# Side-chain replacements in a minibinder against a MarR family regulator

An aspartate at the end of a target helix stands out in this site, where side chains from two helices of the starting binder converge on it. The target is a MarR family transcriptional regulator from Burkholderiaceae, possibly a single domain of it, and the binder is a 94-residue minibinder.

Target sequence: MSLYHENFVWPLDMPGLKKLVLCYVAREARLQSSEAELTIREIAFRCGVSDSAVRTYLKELEQDGHITRLVGPGKTVVYRVNLGEAACSA

Starting binder sequence: SLSEEMMLTMRIYSEIQRFFNELKREAKESGDKELLERVHAVHRAFNETVSEEVAEGKHFKSEKALDELKKAIEERIKNGKSPEEVAELVKKLM

Computed backbone of the complex, before any changes:
Amino acid sequence: MSLYHENFVWPLDMPGLKKLVLCYVAREARLQSSEAELTIREIAFRCGVSDSAVRTYLKELEQDGHITRLVGPGKTVVYRVNLGEAACSA
Amino acid sequence: SLSEEMMLTMRIYSEIQRFFNELKREAKESGDKELLERVHAVHRAFNETVSEEVAEGKHFKSEKALDELKKAIEERIKNGKSPEEVAELVKKLM
């Protein structure tokens, strides 16, 4: 969980619900790896949006390089959050 | 707390996001789907490359990088050139 990654999201220019989804993914990302293990249902529940909307927003976020989809175990999806790391170099 | 170099990098990064949104709006208005796809591909390459460089402790060194990036991004998108050329410029500037 990383408030550092989340703080980077707020100044980005994007629609509110898409930004909320990215904020949640970024918050759940681990500081060291920038990776978040999440399900569509979990994101939908936490953000208060439909599963369908979550799928659309994640596709758009991935399309533009805000996140990178990685292979996850079982039903989980792993997302790497792009640009949120500098603390790891310390 | 963020260093001055990281604050500069975040500021440039945020301004480039606004620039990509402008290019997407223009591409959508033109109806040129191939142009829109190029904007998306270049945007993705930029974001991924900056993220990789920041993870390695690198930062933009000058506010002049903003204007250089805008010029190169627009040129790559309009001329149909490879997104990898934007990645190479980012690495040069960081």

That aspartate is target Asp64, flanked by Gln63 and Gly65. The site also includes target Phe8, the nearby loop from Pro11 to Asp13, and a loop beginning at Asn82. All statements about binding rest on predictions of the interface, so structures and outcomes alike are computed rather than measured. Each round makes one replacement in the parent sequence, meaning the best binder so far, and is judged against it.

## Round 1: methionine 10 to isoleucine

Met10, in the binder's first helix, rests against target Phe8 and Leu83. With isoleucine the modelled interaction gets weaker, and methionine stays. The variant cannot be placed reliably, but a shorter, branched side chain may fit these hydrophobic partners less well.

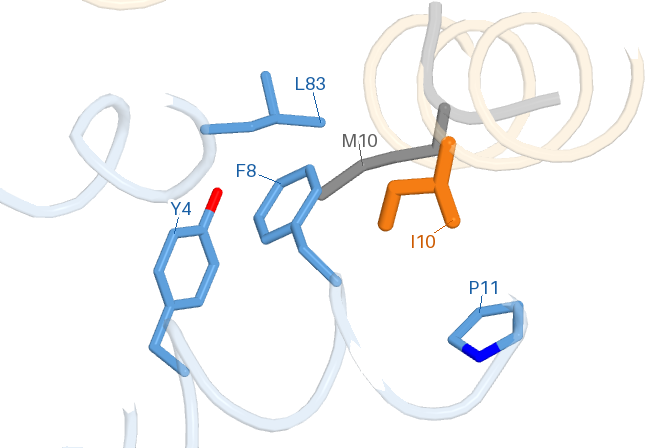
Methionine 10 to isoleucine near target Phe8 and Leu83, with the old side chain gray, the new one orange and target residues blue. Throughout, dashed lines are the polar contacts of just the one model drawn; only those that persist from model to model count as bonds in the text.

## Round 2: lysine 24 to isoleucine

Binder Lys24, also in the first helix, forms a salt bridge with target Asp64. The replacement is predicted to be very damaging and is dropped. No dependable binding geometry emerges; the likely cost is the charge pair, which isoleucine cannot form.

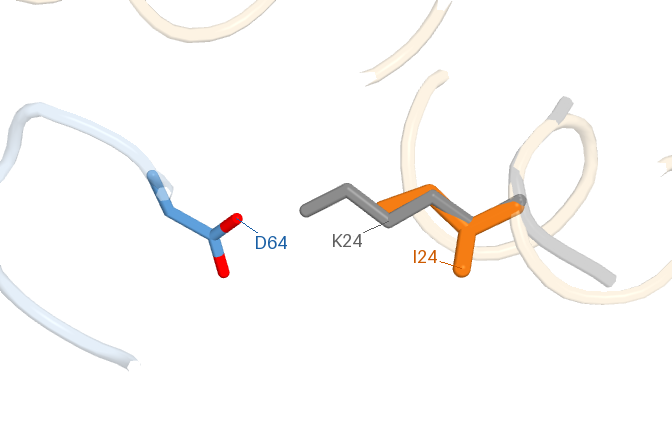
Lysine 24 to isoleucine beside target Asp64.

## Round 3: arginine 44 to lysine

From the binder's second helix, Arg44 lies along target Gln63, Asp64 and Gly65 and hydrogen-bonds to the Gln63 backbone. Lysine is predicted to be tolerated, though without a gain the parent sequence stands. It keeps the packing and loses the hydrogen bond, suggesting that this bond is dispensable.

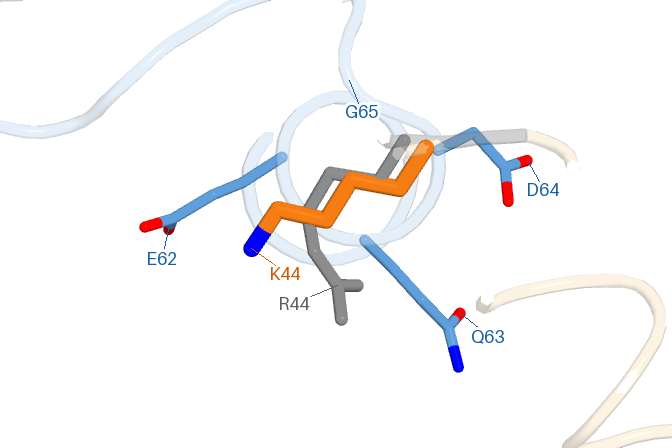
Arginine 44 to lysine against target Gln63, Asp64 and Gly65.

## Round 4: valine 54 to serine

Val54, in the binder's second helix, contacts target Leu83. The modelled interface improves with serine, which enters the parent sequence. Ser54 only grazes target Gly84, Glu85 and Ala86, but binder Tyr13 gains contact with target Gly84 and a hydrogen bond to the Asn82 backbone. Binder Met10 and Ser51 lose their interactions with target Leu83. The smaller residue may let this loop settle differently against the binder.

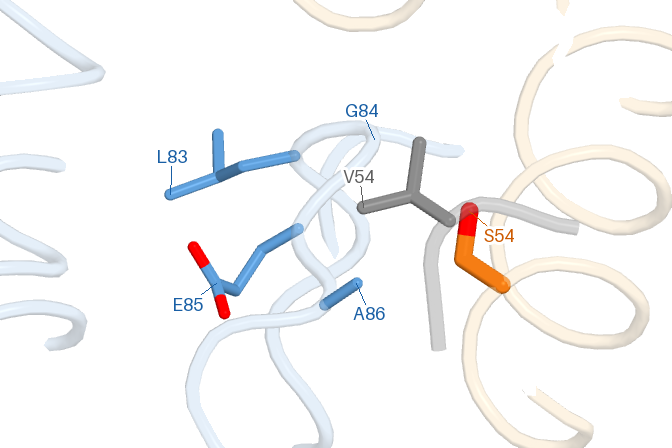
Valine 54 to serine beside target Leu83 through Ala86.

## Round 5: glutamate 48 to asparagine

Binder Glu48, in the second helix, makes only marginal contact with target Thr68 and Asn82. Asparagine is predicted to be harmful and is not kept. It hydrogen-bonds to target Asn82, and binder Asn47 gains a bond to the target Gly65 backbone, so the contacts do not explain the result.

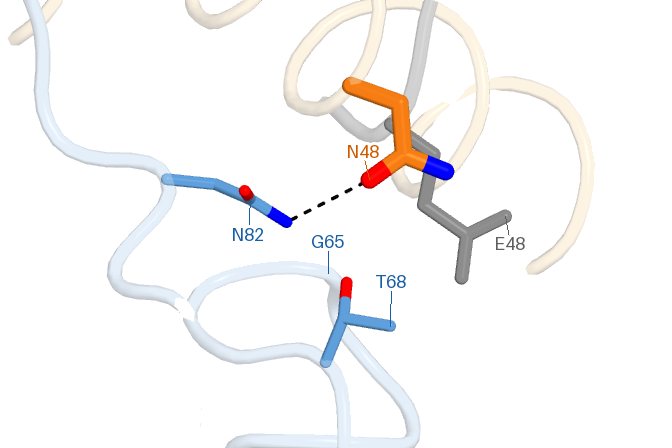
Glutamate 48 to asparagine near target Gly65, Thr68 and Asn82.

## Round 6: histidine 40 to lysine

In the binder's second helix, His40 leans on target Gln63 and hydrogen-bonds to Asp64. The modelled interaction gets much weaker with lysine, so histidine remains. The variant's placement is uncertain. A positive charge near the aspartate apparently cannot substitute for the compact ring and its bonding geometry.

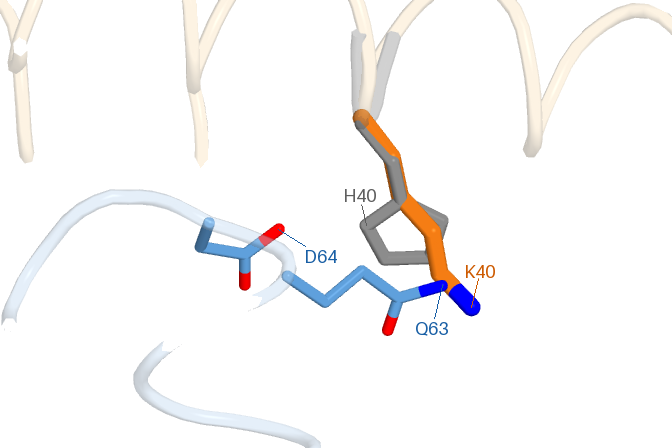
Histidine 40 to lysine, overlaid on the earlier design's pose, with target Gln63 and Asp64.

## Round 7: serine 14 to tyrosine

Ser14, in the binder's first helix, scarcely reaches target Pro11. Tyrosine is predicted to be highly advantageous and is carried forward. It lies against target Pro11 and Leu12 and hydrogen-bonds to the Phe8 backbone, while the backbone of binder Ser51 gains a bond to target Arg80. The ring probably covers hydrophobic surface that serine leaves open.

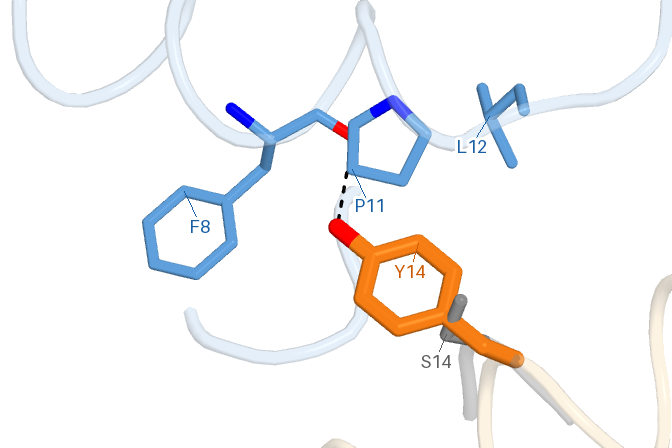
Serine 14 to tyrosine with target Phe8, Pro11 and Leu12.

## Round 8: serine 51 to aspartate

Binder Ser51, in the second helix, sits against target Asn82 and hydrogen-bonds to both it and Arg80. The modelled interface deteriorates sharply with aspartate, and serine is retained. No reliable complex is obtained. Although the target arginine offers an opposite charge, a larger group that is costly to strip of water may not suit this close contact.

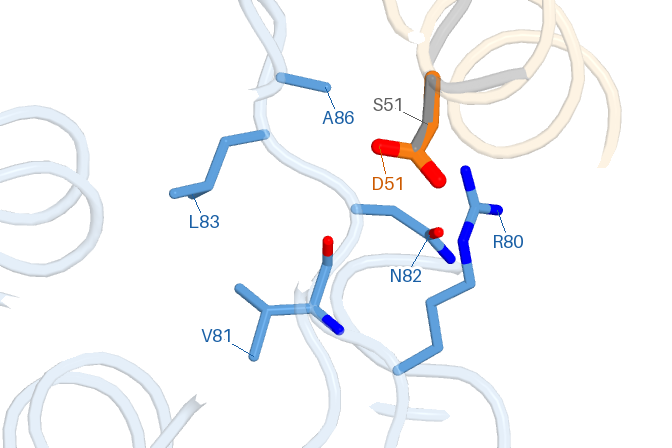
Serine 51 to aspartate, overlaid on the earlier design's pose, near target Arg80, Asn82 and Leu83.

## Round 9: tyrosine 13 to asparagine

Tyr13, in the binder's first helix, covers target Leu83 and Gly84. This replacement is predicted to be very harmful and is discarded. Asn13 holds no lasting contact, and neighbouring binder Tyr14 loses its interactions with target Phe8 and Leu12. The ring at position 13 may therefore also help position its neighbour.

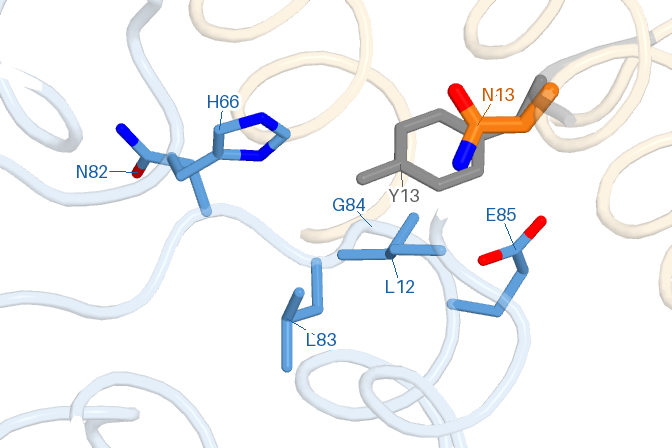
Tyrosine 13 to asparagine near target Leu12, Leu83 and Gly84.

## Round 10: methionine 6 to arginine

Early in the binder's first helix, Met6 touches target Glu85. Arginine leaves the modelled interaction essentially unchanged and is not adopted. It preserves the contact and adds a salt bridge to Glu85, whose value is perhaps offset by competition from water.

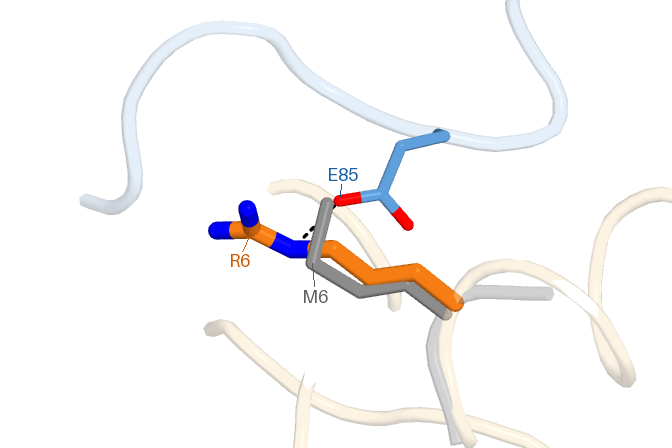
Methionine 6 to arginine beside target Glu85.

## Round 11: tyrosine 13 to glutamine

Glutamine takes the place of binder Tyr13, which lies on target Leu83 and Gly84. The modelled interaction gets far weaker, leaving the parent sequence as it is. The new contacts cannot be assigned with confidence, but a flexible amide presumably lacks the broad packing face of the ring.

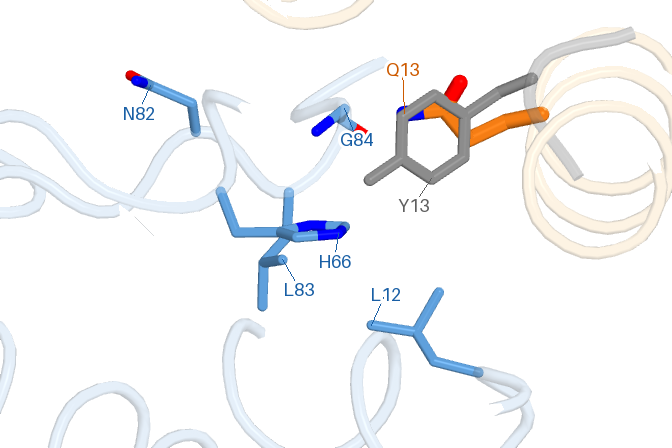
Tyrosine 13 to glutamine near target Asn82, Leu83 and Gly84.

## Round 12: tyrosine 14 to isoleucine

Binder Tyr14 spans target Pro11 and Leu12 and bonds to the Phe8 backbone. Isoleucine is predicted to be damaging, so tyrosine stays. Only the Pro11 contact survives at this position, suggesting that hydrophobicity without tyrosine's reach and hydroxyl is insufficient.

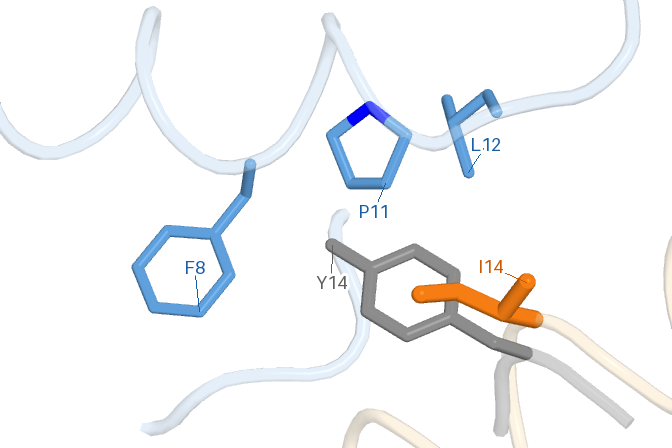
Tyrosine 14 to isoleucine with target Phe8, Pro11 and Leu12.

## Round 13: arginine 44 to serine

Binder Arg44 runs alongside target Gln63 to Gly65, bonding to the Gln63 backbone. With serine the modelled interface deteriorates greatly, and the replacement is dropped. Ser44 merely brushes this stretch, the binder shifts, and interactions with target Arg80, Gly84 and Glu85 disappear. Since lysine is tolerated, a long, positively charged side chain seems to steady the binder here.

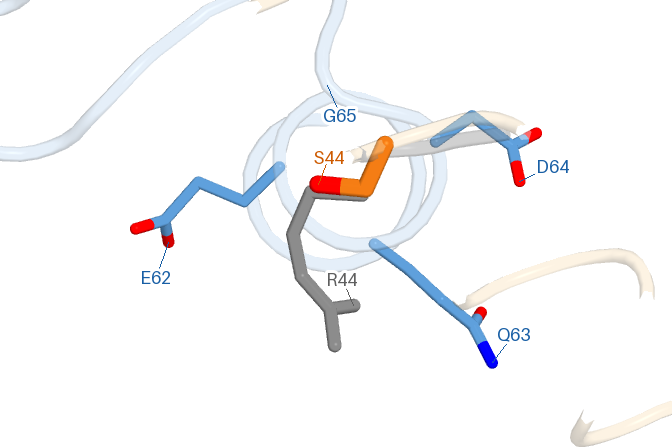
Arginine 44 to serine beside target Glu62 through Gly65.

## Round 14: histidine 43 to arginine

His43, in the binder's second helix, rests on target Asp64. Arginine is predicted to be helpful and joins the parent sequence. It keeps that contact and adds a salt bridge to Asp64 and a hydrogen bond to its backbone, which probably accounts for the gain. Nearby, binder His40 moves its hydrogen bond from target Asp64 to the Gln63 backbone, and binder Arg44 stops packing against those residues.

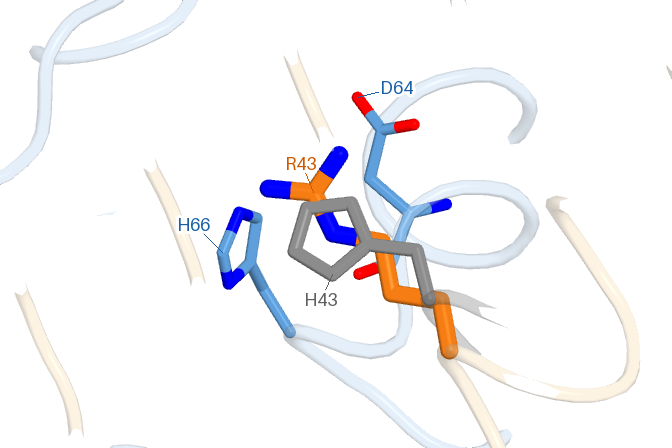
Histidine 43 to arginine with target Asp64 and His66.

## Round 15: arginine 43 to phenylalanine

Binder Arg43 engages both the side chain and the backbone of target Asp64. Phenylalanine makes the modelled interaction weaker, and arginine is retained. The ring contacts target Asp64 and His66, but this packing apparently cannot repay the lost salt bridge and hydrogen bond.

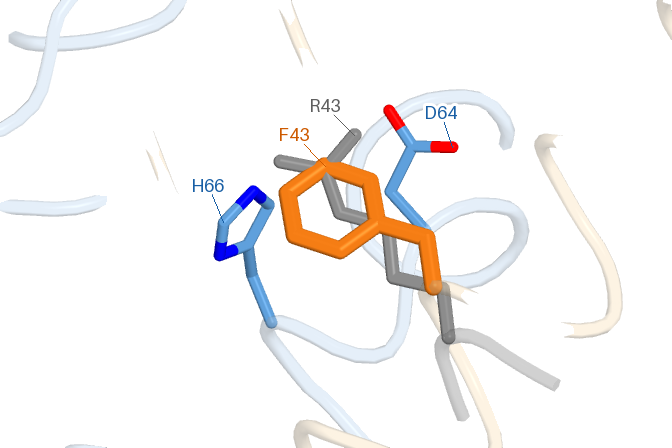
Arginine 43 to phenylalanine with target Asp64 and His66.

## Round 16: glutamate 48 to arginine

In the current parent sequence, binder Glu48 hydrogen-bonds to target Thr68. The charge reversal is predicted to be harmless, but it brings no gain and is not kept. Arg48 loses that bond and only skims target Arg80 and Asn82. Neither the bond nor the sign of the charge appears decisive, and the earlier asparagine result remains unexplained.

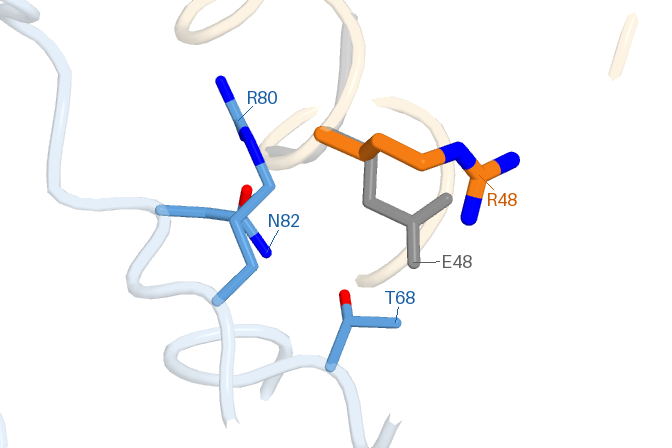
Glutamate 48 to arginine near target Thr68, Arg80 and Asn82.

## Round 17: tyrosine 14 to alanine

Alanine replaces binder Tyr14, which contacts target Pro11, Leu12 and the Phe8 backbone. The change is predicted to be severely damaging and is set aside. Ala14 reaches only Pro11. The penalty is larger than isoleucine's in an earlier parent sequence, plausibly because alanine covers even less surface.

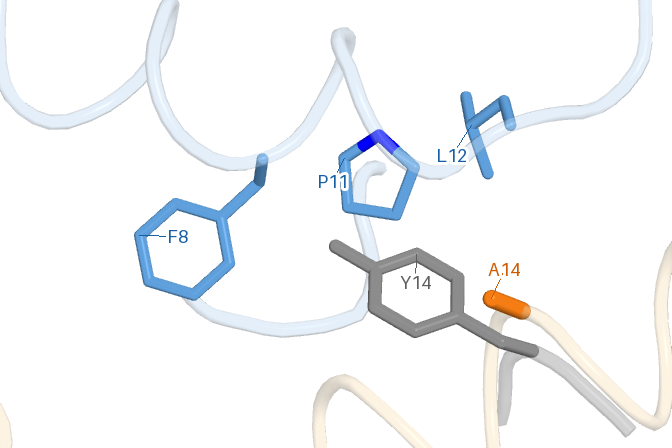
Tyrosine 14 to alanine with target Phe8, Pro11 and Leu12.

## Round 18: tyrosine 13 to methionine

Binder Tyr13 lies over target Leu83 and Gly84 and hydrogen-bonds to the Asn82 backbone. The modelled interface deteriorates steeply with methionine, so tyrosine remains. Met13 finds no stable partner, and binder Tyr14 again loses its hold on target Phe8 and Leu12. A hydrophobic chain fares as poorly as the amides, pointing to a need for tyrosine's shape and possibly its hydroxyl.

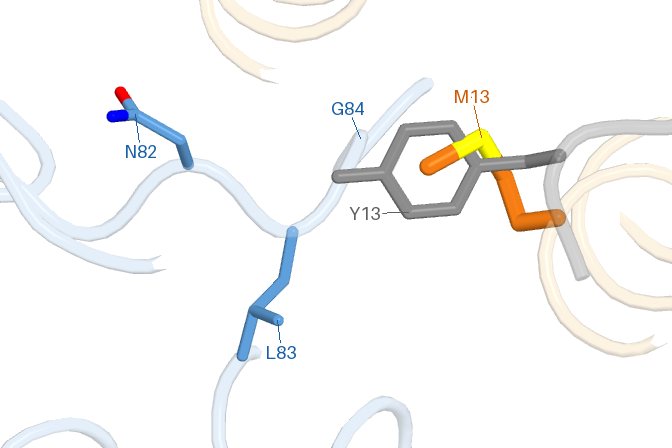
Tyrosine 13 to methionine near target Asn82, Leu83 and Gly84.

## The final design

The best design combines valine 54 to serine, serine 14 to tyrosine and histidine 43 to arginine. Its modelled interaction is much stronger than that of the starting binder, and its interface is predicted with confidence.

Final binder sequence: SLSEEMMLTMRIYYEIQRFFNELKREAKESGDKELLERVHAVRRAFNETVSEESAEGKHFKSEKALDELKKAIEERIKNGKSPEEVAELVKKLM

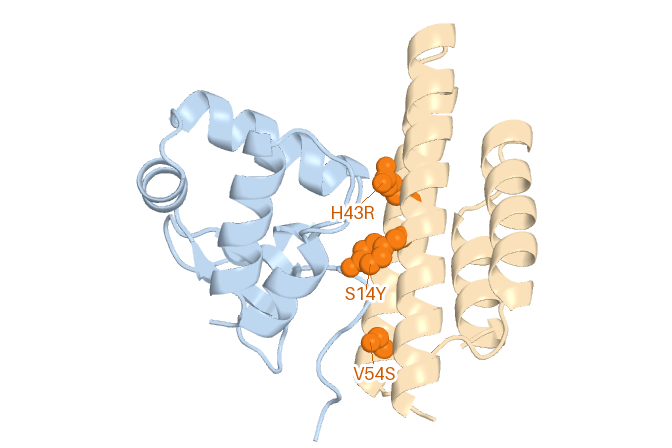
The whole final complex, with the target pale blue, the binder pale orange and the side chains that differ from the start as orange spheres.

## What this target wants from a binder

The predictions favor adjacent tyrosines on the binder's first helix. Tyr13 covers the target loop from Asn82 to Gly84, while Tyr14 covers target Pro11 and Leu12 and reaches Phe8. Each combines packing with a hydrogen bond to target backbone, and every non-aromatic alternative tried is predicted to be harmful. At binder position 10, methionine is preferred to isoleucine.

Around target Asp64, the predictions favor positive charge at binder Lys24 and Arg43, with histidine rather than lysine at position 40. Binder Asn47 also bonds to the target backbone here, although its contribution is untested. A long basic residue is preferred at binder position 44, on evidence from before Arg43 rearranges these contacts.

Facing the target's Asn82 loop, small polar serines are favored at binder positions 51 and 54. The predictions argue against aspartate at 51, asparagine at 48, and hydrophobic residues in place of the charged partners of target Asp64. They also show that an added salt bridge or hydrogen bond, as at binder positions 6 and 48, need not strengthen the modelled interaction.